# Exploring a minibinder interface with a Kunitz domain protein

Target, the BPTI/Kunitz inhibitor domain-containing protein of Lucilia cuprina: MKVIHIISLIVVLFATYSSGQRCLGGPVTSVCAGDPNIGQTGANCVARILWFYNTAIRQCRRMLYLGCGGNDNRWCSYIDCKLGCRRGRL

Starting minibinder, 63 residues: QSHPFIELKRTLKNLKSPGEIRNILPALEQYKAQIERAKKGEEPYTFAMSEEEVDELIAIAKQ

Structure prediction before any mutation:
């Protein structure tokens, strides 16, 4: 197996892994700043549990997100939040 | 009382339709189930709302 085939496989795996990290109600890009915002209800807004980075205590916490709106301090999983915000964690 | 609890309580009291409540209640019950698992040590305790706050929200949603 040539090196270029291994690189191509790695790229495909990375692309599918990145797509698999998205979730219903997650933002395109999550950030580690801003007050949490539960968003708003609406006809196509599905409430679910997401995480946010609490800057005051430097920890990821669960919030009930209403499905629409809010800000980009929303994370699809605890692990994603911990890894994405590791520089500010206690 | 936590900030997410205050905002969610306000939202539940201002909902205009049973359909909106039906969309939120399952998520509240899942949140409570996650607290129960965390108390058993099955996952980290990383909750912004207490069990008591979640119980109050569930009660409001079922009115």

The site centered on target strands bearing Ile49, Phe52, Arg62, Met63 and Leu64, flanked by loops bearing Ile38 and Ala47. Two binder helices covered the largely hydrophobic surface around target Leu64, while a binder loop ran alongside target Arg62. All structures and binding outcomes described here were computed, not measured.

Each variant introduced substitutions into the reference, meaning the best binder so far, initially the starting design.

## The binder loop and first helix

Thr11→Tyr/Thr46→Glu changed two threonines. Binder Thr11 had rested on target Leu66, while Thr46 had hydrogen-bonded to target Arg62 and touched Tyr78. Predicted binding was impaired. Tyr11 hydrogen-bonded to target Thr41 and Glu46 formed a salt bridge with target Arg61, but binder Tyr31 lost its hydrogen bond to the target Arg62 backbone. That loss, with reduced packing elsewhere, may have outweighed the gains.

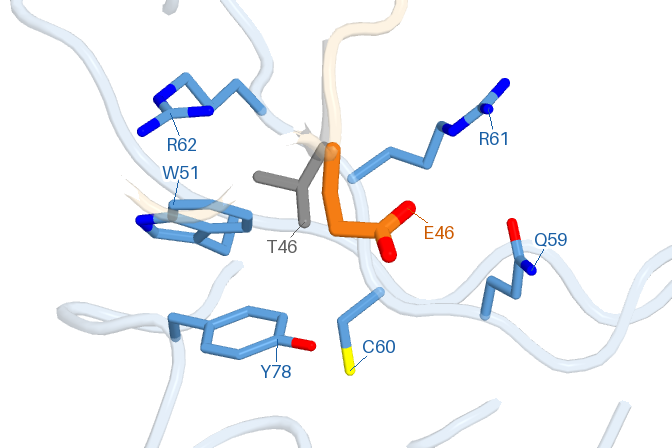
Thr46→Glu, with the old side chain in gray, the new in orange, and target residues including Trp51, Arg61 and Arg62 in blue. Only one of the repeated predictions is pictured each time, with dashes for its possible hydrogen bonds; the text counts only contacts that most of the models share.

Ala48→Gln enlarged a loop residue that had sat against target Phe52. Computed affinity fell below that of the reference. The binder adopted a different pose, with Gln48 against target Val46, suggesting that the longer, polar side chain fitted poorly beside Phe52.

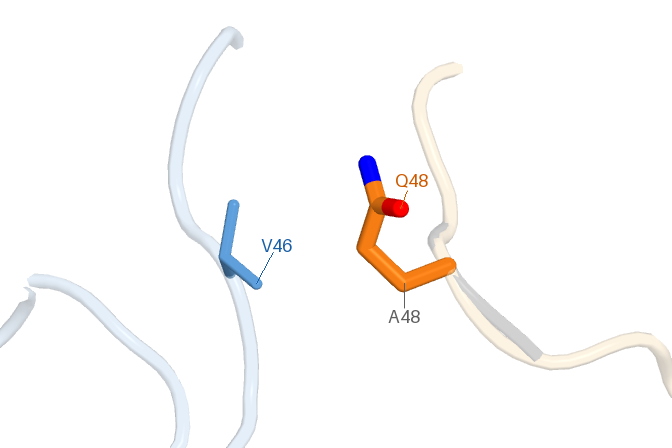
Ala48→Gln and target Val46, with the old binder overlaid on the new pose.

Glu43→Arg reversed the charge of a loop residue that had formed a salt bridge with target Arg62. The modelled interaction was about as favorable as before. Arg43 found no steady partner, so the bridge appeared dispensable.

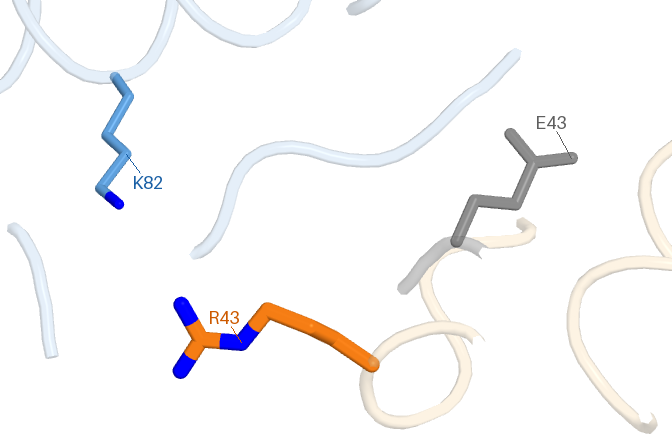
Glu43→Arg and target Lys82, with the old binder overlaid on the new pose.

Glu7→Val removed a charge from the first helix, where it met target Ile38. The predicted effect on binding was neutral. Val7 kept that contact, which apparently needed no negative charge. Elsewhere, new hydrogen bonds to target Ala47 and Arg61 accompanied the loss of binder Tyr31's bond.

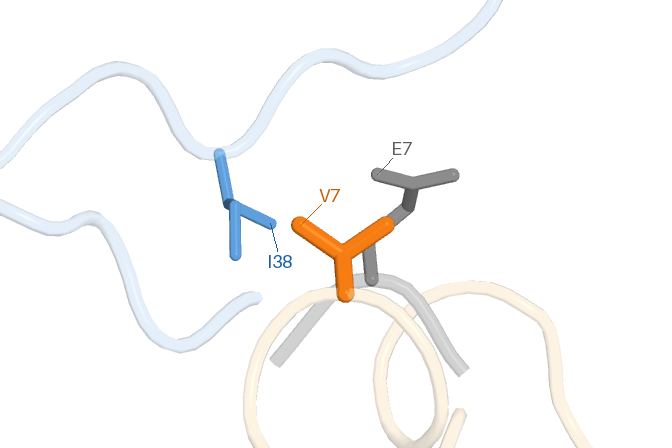
Glu7→Val beside target Ile38.

Glu7→Lys/Glu43→Arg reversed both charges, at the contacts with target Ile38 and Arg62 respectively. This variant was expected to lose much of its affinity. The pose changed, leaving Lys7 without a stable contact and Arg43 hydrogen-bonded to target Thr41. Because Arg43 alone had been tolerated, the likely cause was Lys7 or the combined charge shift against an arginine-rich target.

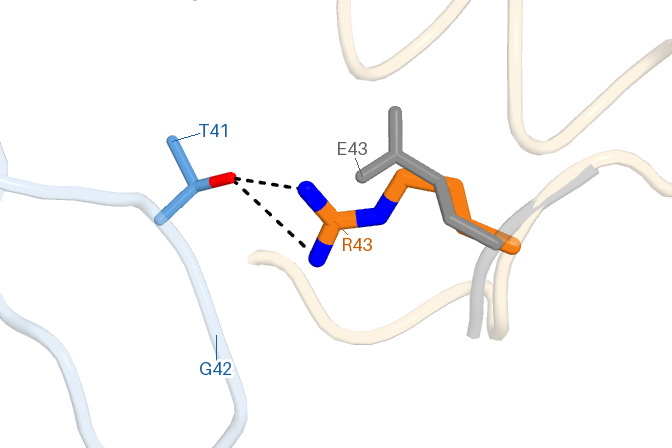
Glu43→Arg with target Thr41 and Gly42, the old binder overlaid on the new pose.

## The hydrophobic center and its edges

His3→Arg/Leu28→Tyr altered both helices. Binder His3 had grazed target Pro36, and Leu28 had lain against target Leu64. In the model, binding was severely impaired. The binder could not be placed reliably, so no new contacts could be read. Tyrosine may have crowded target Leu64, though neither substitution was tested alone.

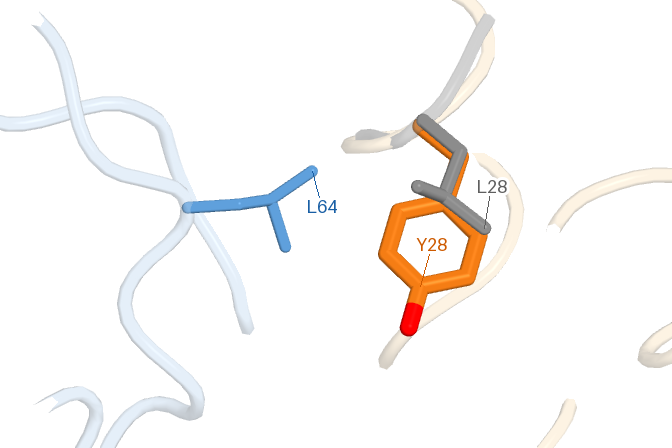
Leu28→Tyr beside target Leu64.

Leu8→Glu/Phe47→Trp replaced a first-helix leucine nestled among target Ile38, Leu64 and Leu66, and a loop phenylalanine lying against target Arg62. Predicted affinity dropped far below the reference. Glu8 hydrogen-bonded to the target Leu64 backbone, Trp47 only brushed target Arg61, and binder Tyr31 and Thr46 lost their bonds to the target Arg62 backbone. Burying a carboxylate among hydrophobic groups was probably costly, but the tryptophan may also have disturbed the loop.

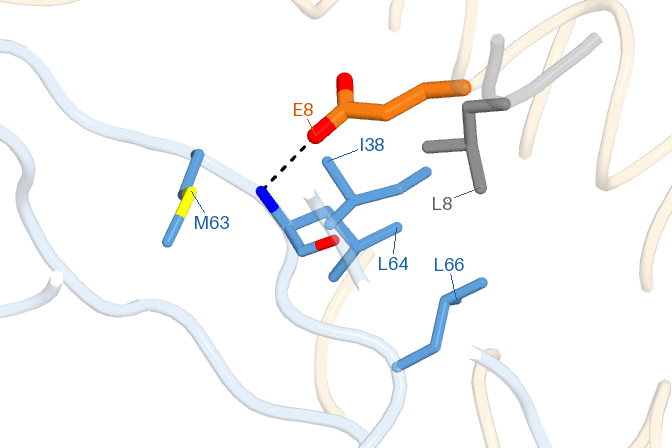
Leu8→Glu among target Ile38, Met63, Leu64 and Leu66.

Asn23→Ile/Phe47→Trp paired the same change beside target Arg62 with one in the second helix, where Asn23 had lightly touched target Cys45 and Ala47. The computed interaction suffered greatly, and no dependable binding geometry emerged. Both variants containing Trp47 had fared badly, casting suspicion on the larger ring without isolating its effect.

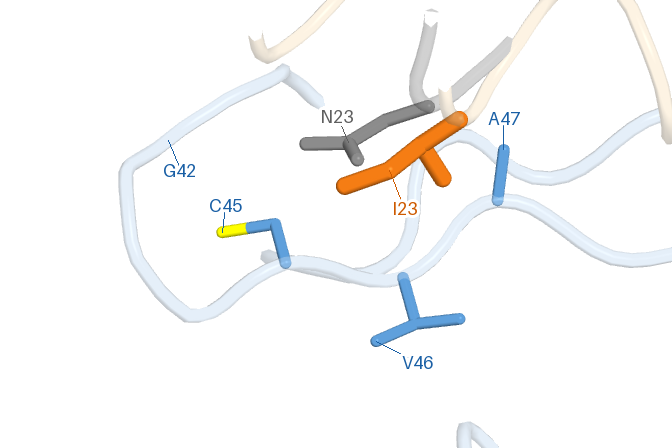
Asn23→Ile near target Cys45, Val46 and Ala47, with the variant overlaid on the reference pose.

Gln30→Glu/Ala48→Tyr changed a second-helix contact with target Ile49 and the loop contact with target Phe52. The effect was predicted to be unfavorable. Both new residues kept those partners, but binder Tyr31 lost its contacts with target Arg62 and Met63. As with glutamine earlier, bulk at binder position 48 may have shifted the interface, although Glu30 could have contributed.

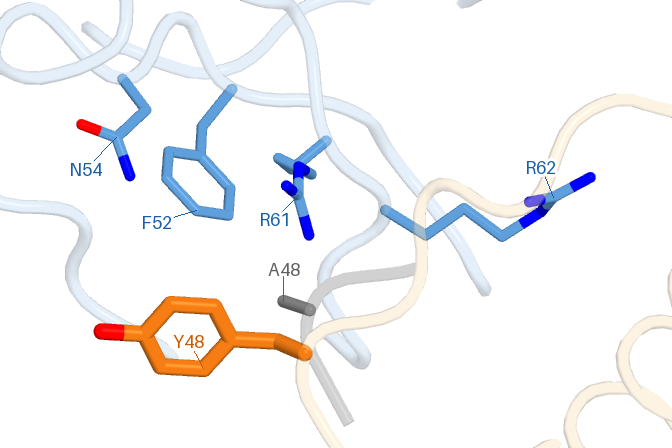
Ala48→Tyr near target Phe52, Asn54, Arg61 and Arg62.

Leu28→Val/Tyr31→Arg modified the second helix. Binder Leu28 had touched target Leu64, while Tyr31 had spanned target Ile49, Arg62 and Met63 and hydrogen-bonded to the Arg62 backbone. A large loss of affinity was predicted, and the binder's placement was uncertain. Shortening the leucine and putting a positive charge near target Arg62 plausibly undermined the central packing.

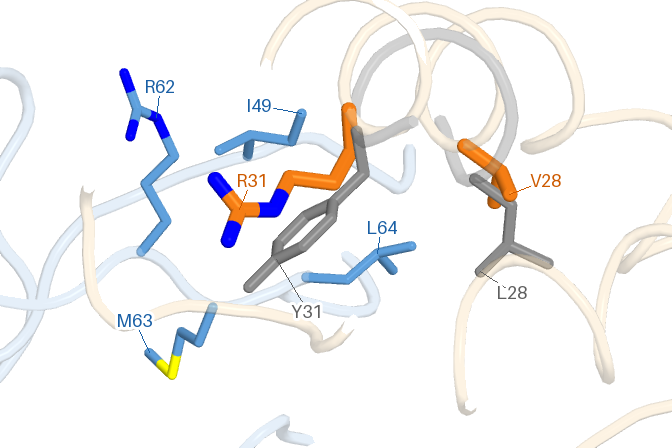
Leu28→Val/Tyr31→Arg with target Ile49, Arg62, Met63 and Leu64, the variant overlaid on the reference pose.

## The strand edge and the target loops

Thr46→Asn exchanged the loop residue that had paired with the target Arg62 backbone and touched target Tyr78. Predicted binding improved, and this variant became the reference. Asn46 kept the backbone pairing and leaned on target Trp51 and Arg61, while the backbone of binder Phe47 gained a hydrogen bond to Arg61. Removing threonine's β-branch may have let the loop settle better, though these added contacts did not all persist in later references.

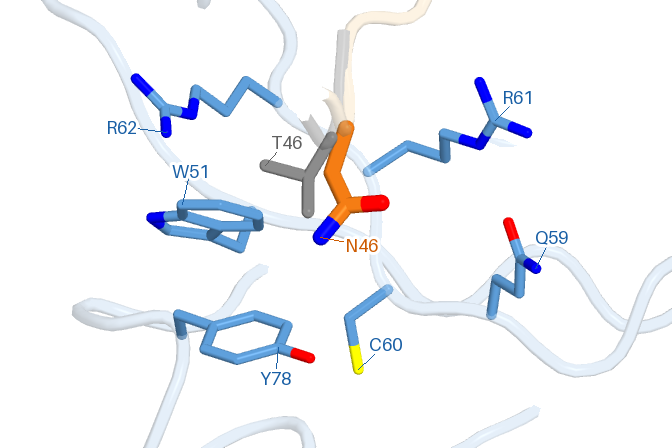
Thr46→Asn among target Trp51, Arg61, Arg62 and Tyr78.

Glu7→Ala/Glu20→Leu removed a charge from each helix. Binder Glu7 had contacted target Ile38, whereas Glu20 had scarcely reached target Thr41 and Gly42. Computed affinity rose, and both substitutions joined Asn46 in the reference. Ala7 still touched target Ile38 and Leu20 settled against target Gly42, although binder Phe47 lost its new hydrogen bond. A nonpolar side chain may have suited that target loop better, but the credit could not be divided.

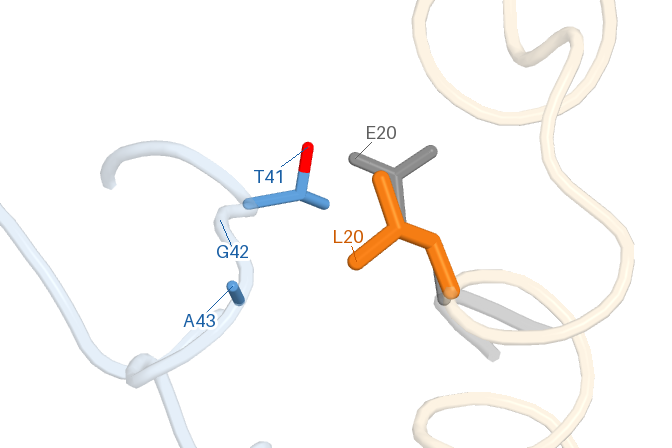
Glu20→Leu beside target Thr41, Gly42 and Ala43.

His3→Ile/Ala27→Val placed branched hydrophobic residues in both helices. Binder His3 had skimmed target Pro36, and Ala27 had contacted target Ala47 and Leu64. The modelled interaction benefited, and this pair was also carried forward. Ile3 lay against target Asp35 and Pro36, Val27 additionally reached target Arg48 and Ile49, and binder Asn23 gained a hydrogen bond to the target Cys45 backbone. Together, the substitutions probably filled the interface more closely.

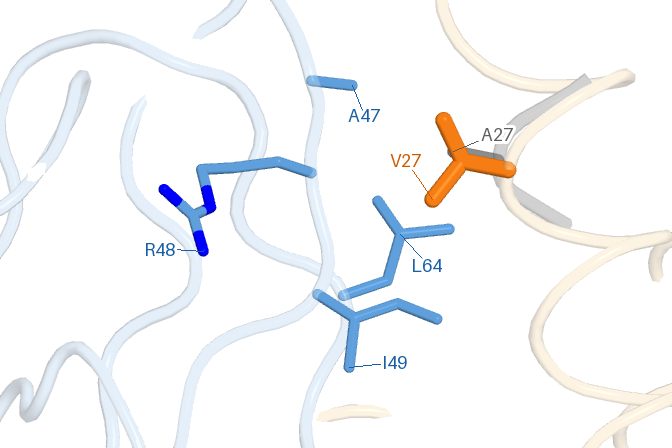
Ala27→Val among target Ala47, Arg48, Ile49 and Leu64.

## Around target Ile49 and Phe52

Val27→Tyr/Glu43→Phe put aromatic rings in place of the valine beside target Ile49 and Leu64 and the glutamate paired with target Arg62. The predicted effect was strongly unfavorable, with no trustworthy pose to inspect. Losing the salt bridge had been tolerated before, so overcrowding by Tyr27 seemed plausible, although Phe43 was never examined separately.

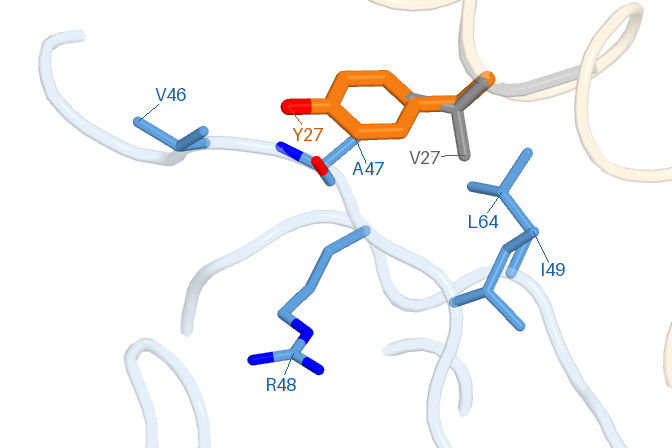
Val27→Tyr near target Ala47, Ile49 and Leu64, with the variant overlaid on the reference pose.

Gln30→Glu/Asn46→Met changed the glutamine on target Ile49 and the asparagine that by then contacted target Arg62 and Tyr78. The variant was expected to keep roughly the same affinity, and the reference stayed. Glu30 remained on Ile49, while Met46 touched target Trp51 and Tyr78 and preserved the backbone pairing. Added helix packing may have offset the hydrogen bonds lost by binder Asn23.

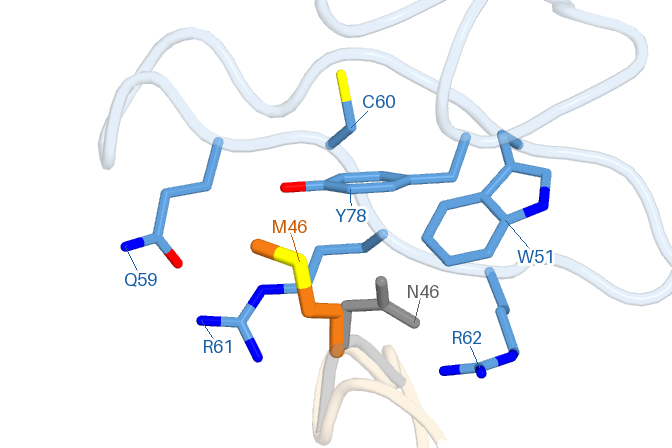
Asn46→Met among target Trp51, Arg62 and Tyr78.

Pro4→Leu/Ala48→Tyr replaced a first-helix proline touching target Pro36 and Met63, and the alanine that sat on target Phe52 and paired with the Arg62 backbone. Predicted binding was greatly impaired. Leu4 additionally reached target Ile38 and Phe52, while Tyr48 stayed on Phe52 but lost the backbone pairing. The two larger residues may have competed for room there.

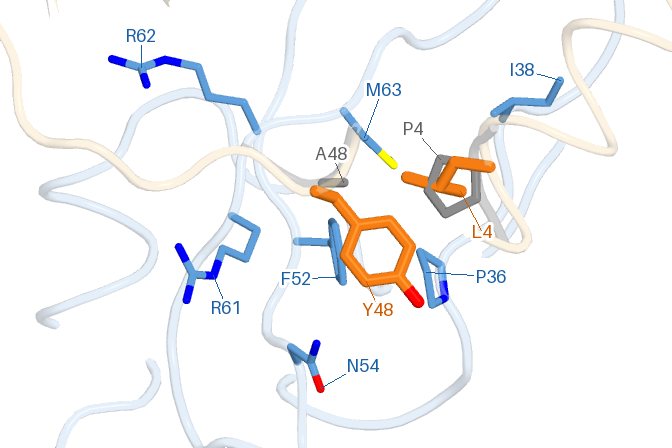
Pro4→Leu/Ala48→Tyr near target Pro36, Ile38, Phe52, Arg62 and Met63.

## The interface as a whole

The best design carried His3→Ile/Glu7→Ala/Glu20→Leu/Ala27→Val/Thr46→Asn. It was predicted to bind far better than the starting design, with a confidently modelled interface.

Its sequence: QSIPFIALKRTLKNLKSPGLIRNILPVLEQYKAQIERAKKGEEPYNFAMSEEEVDELIAIAKQ

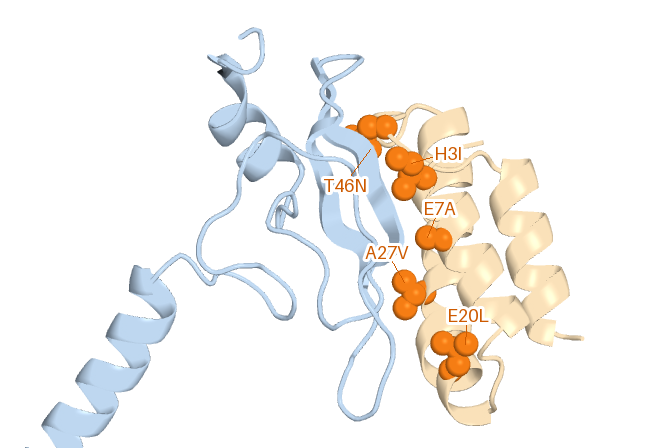
The final complex, with the target in pale blue, the binder in pale orange and the substituted side chains as orange spheres.

The predictions favored a hydrophobic center, with binder Leu8, Val27 and Leu28 around target Leu64, and binder Tyr31 supplying both a ring against target Ile49 and a hydrogen bond to the Arg62 backbone. Target Arg62 was the polar hub, also engaged by binder Gln34, Pro44 and Phe47 and by the backbones of Asn46 and Ala48. Asparagine at binder position 46 was the only substitution to show a predicted gain on its own. At the rim, the models favored nonpolar Ile3, Ala7 and Leu20 in the combinations tried, while the salt bridge from binder Glu43 appeared optional.

The predictions disfavored enlarging binder Ala48. On the less certain evidence of paired substitutions, they also argued against lysine at binder position 7, glutamate at 8, tyrosine at 27 or 28, arginine at 31 and tryptophan at 47. Overall, they favored snug aliphatic packing that left the backbone hydrogen bonds to target Arg62 intact.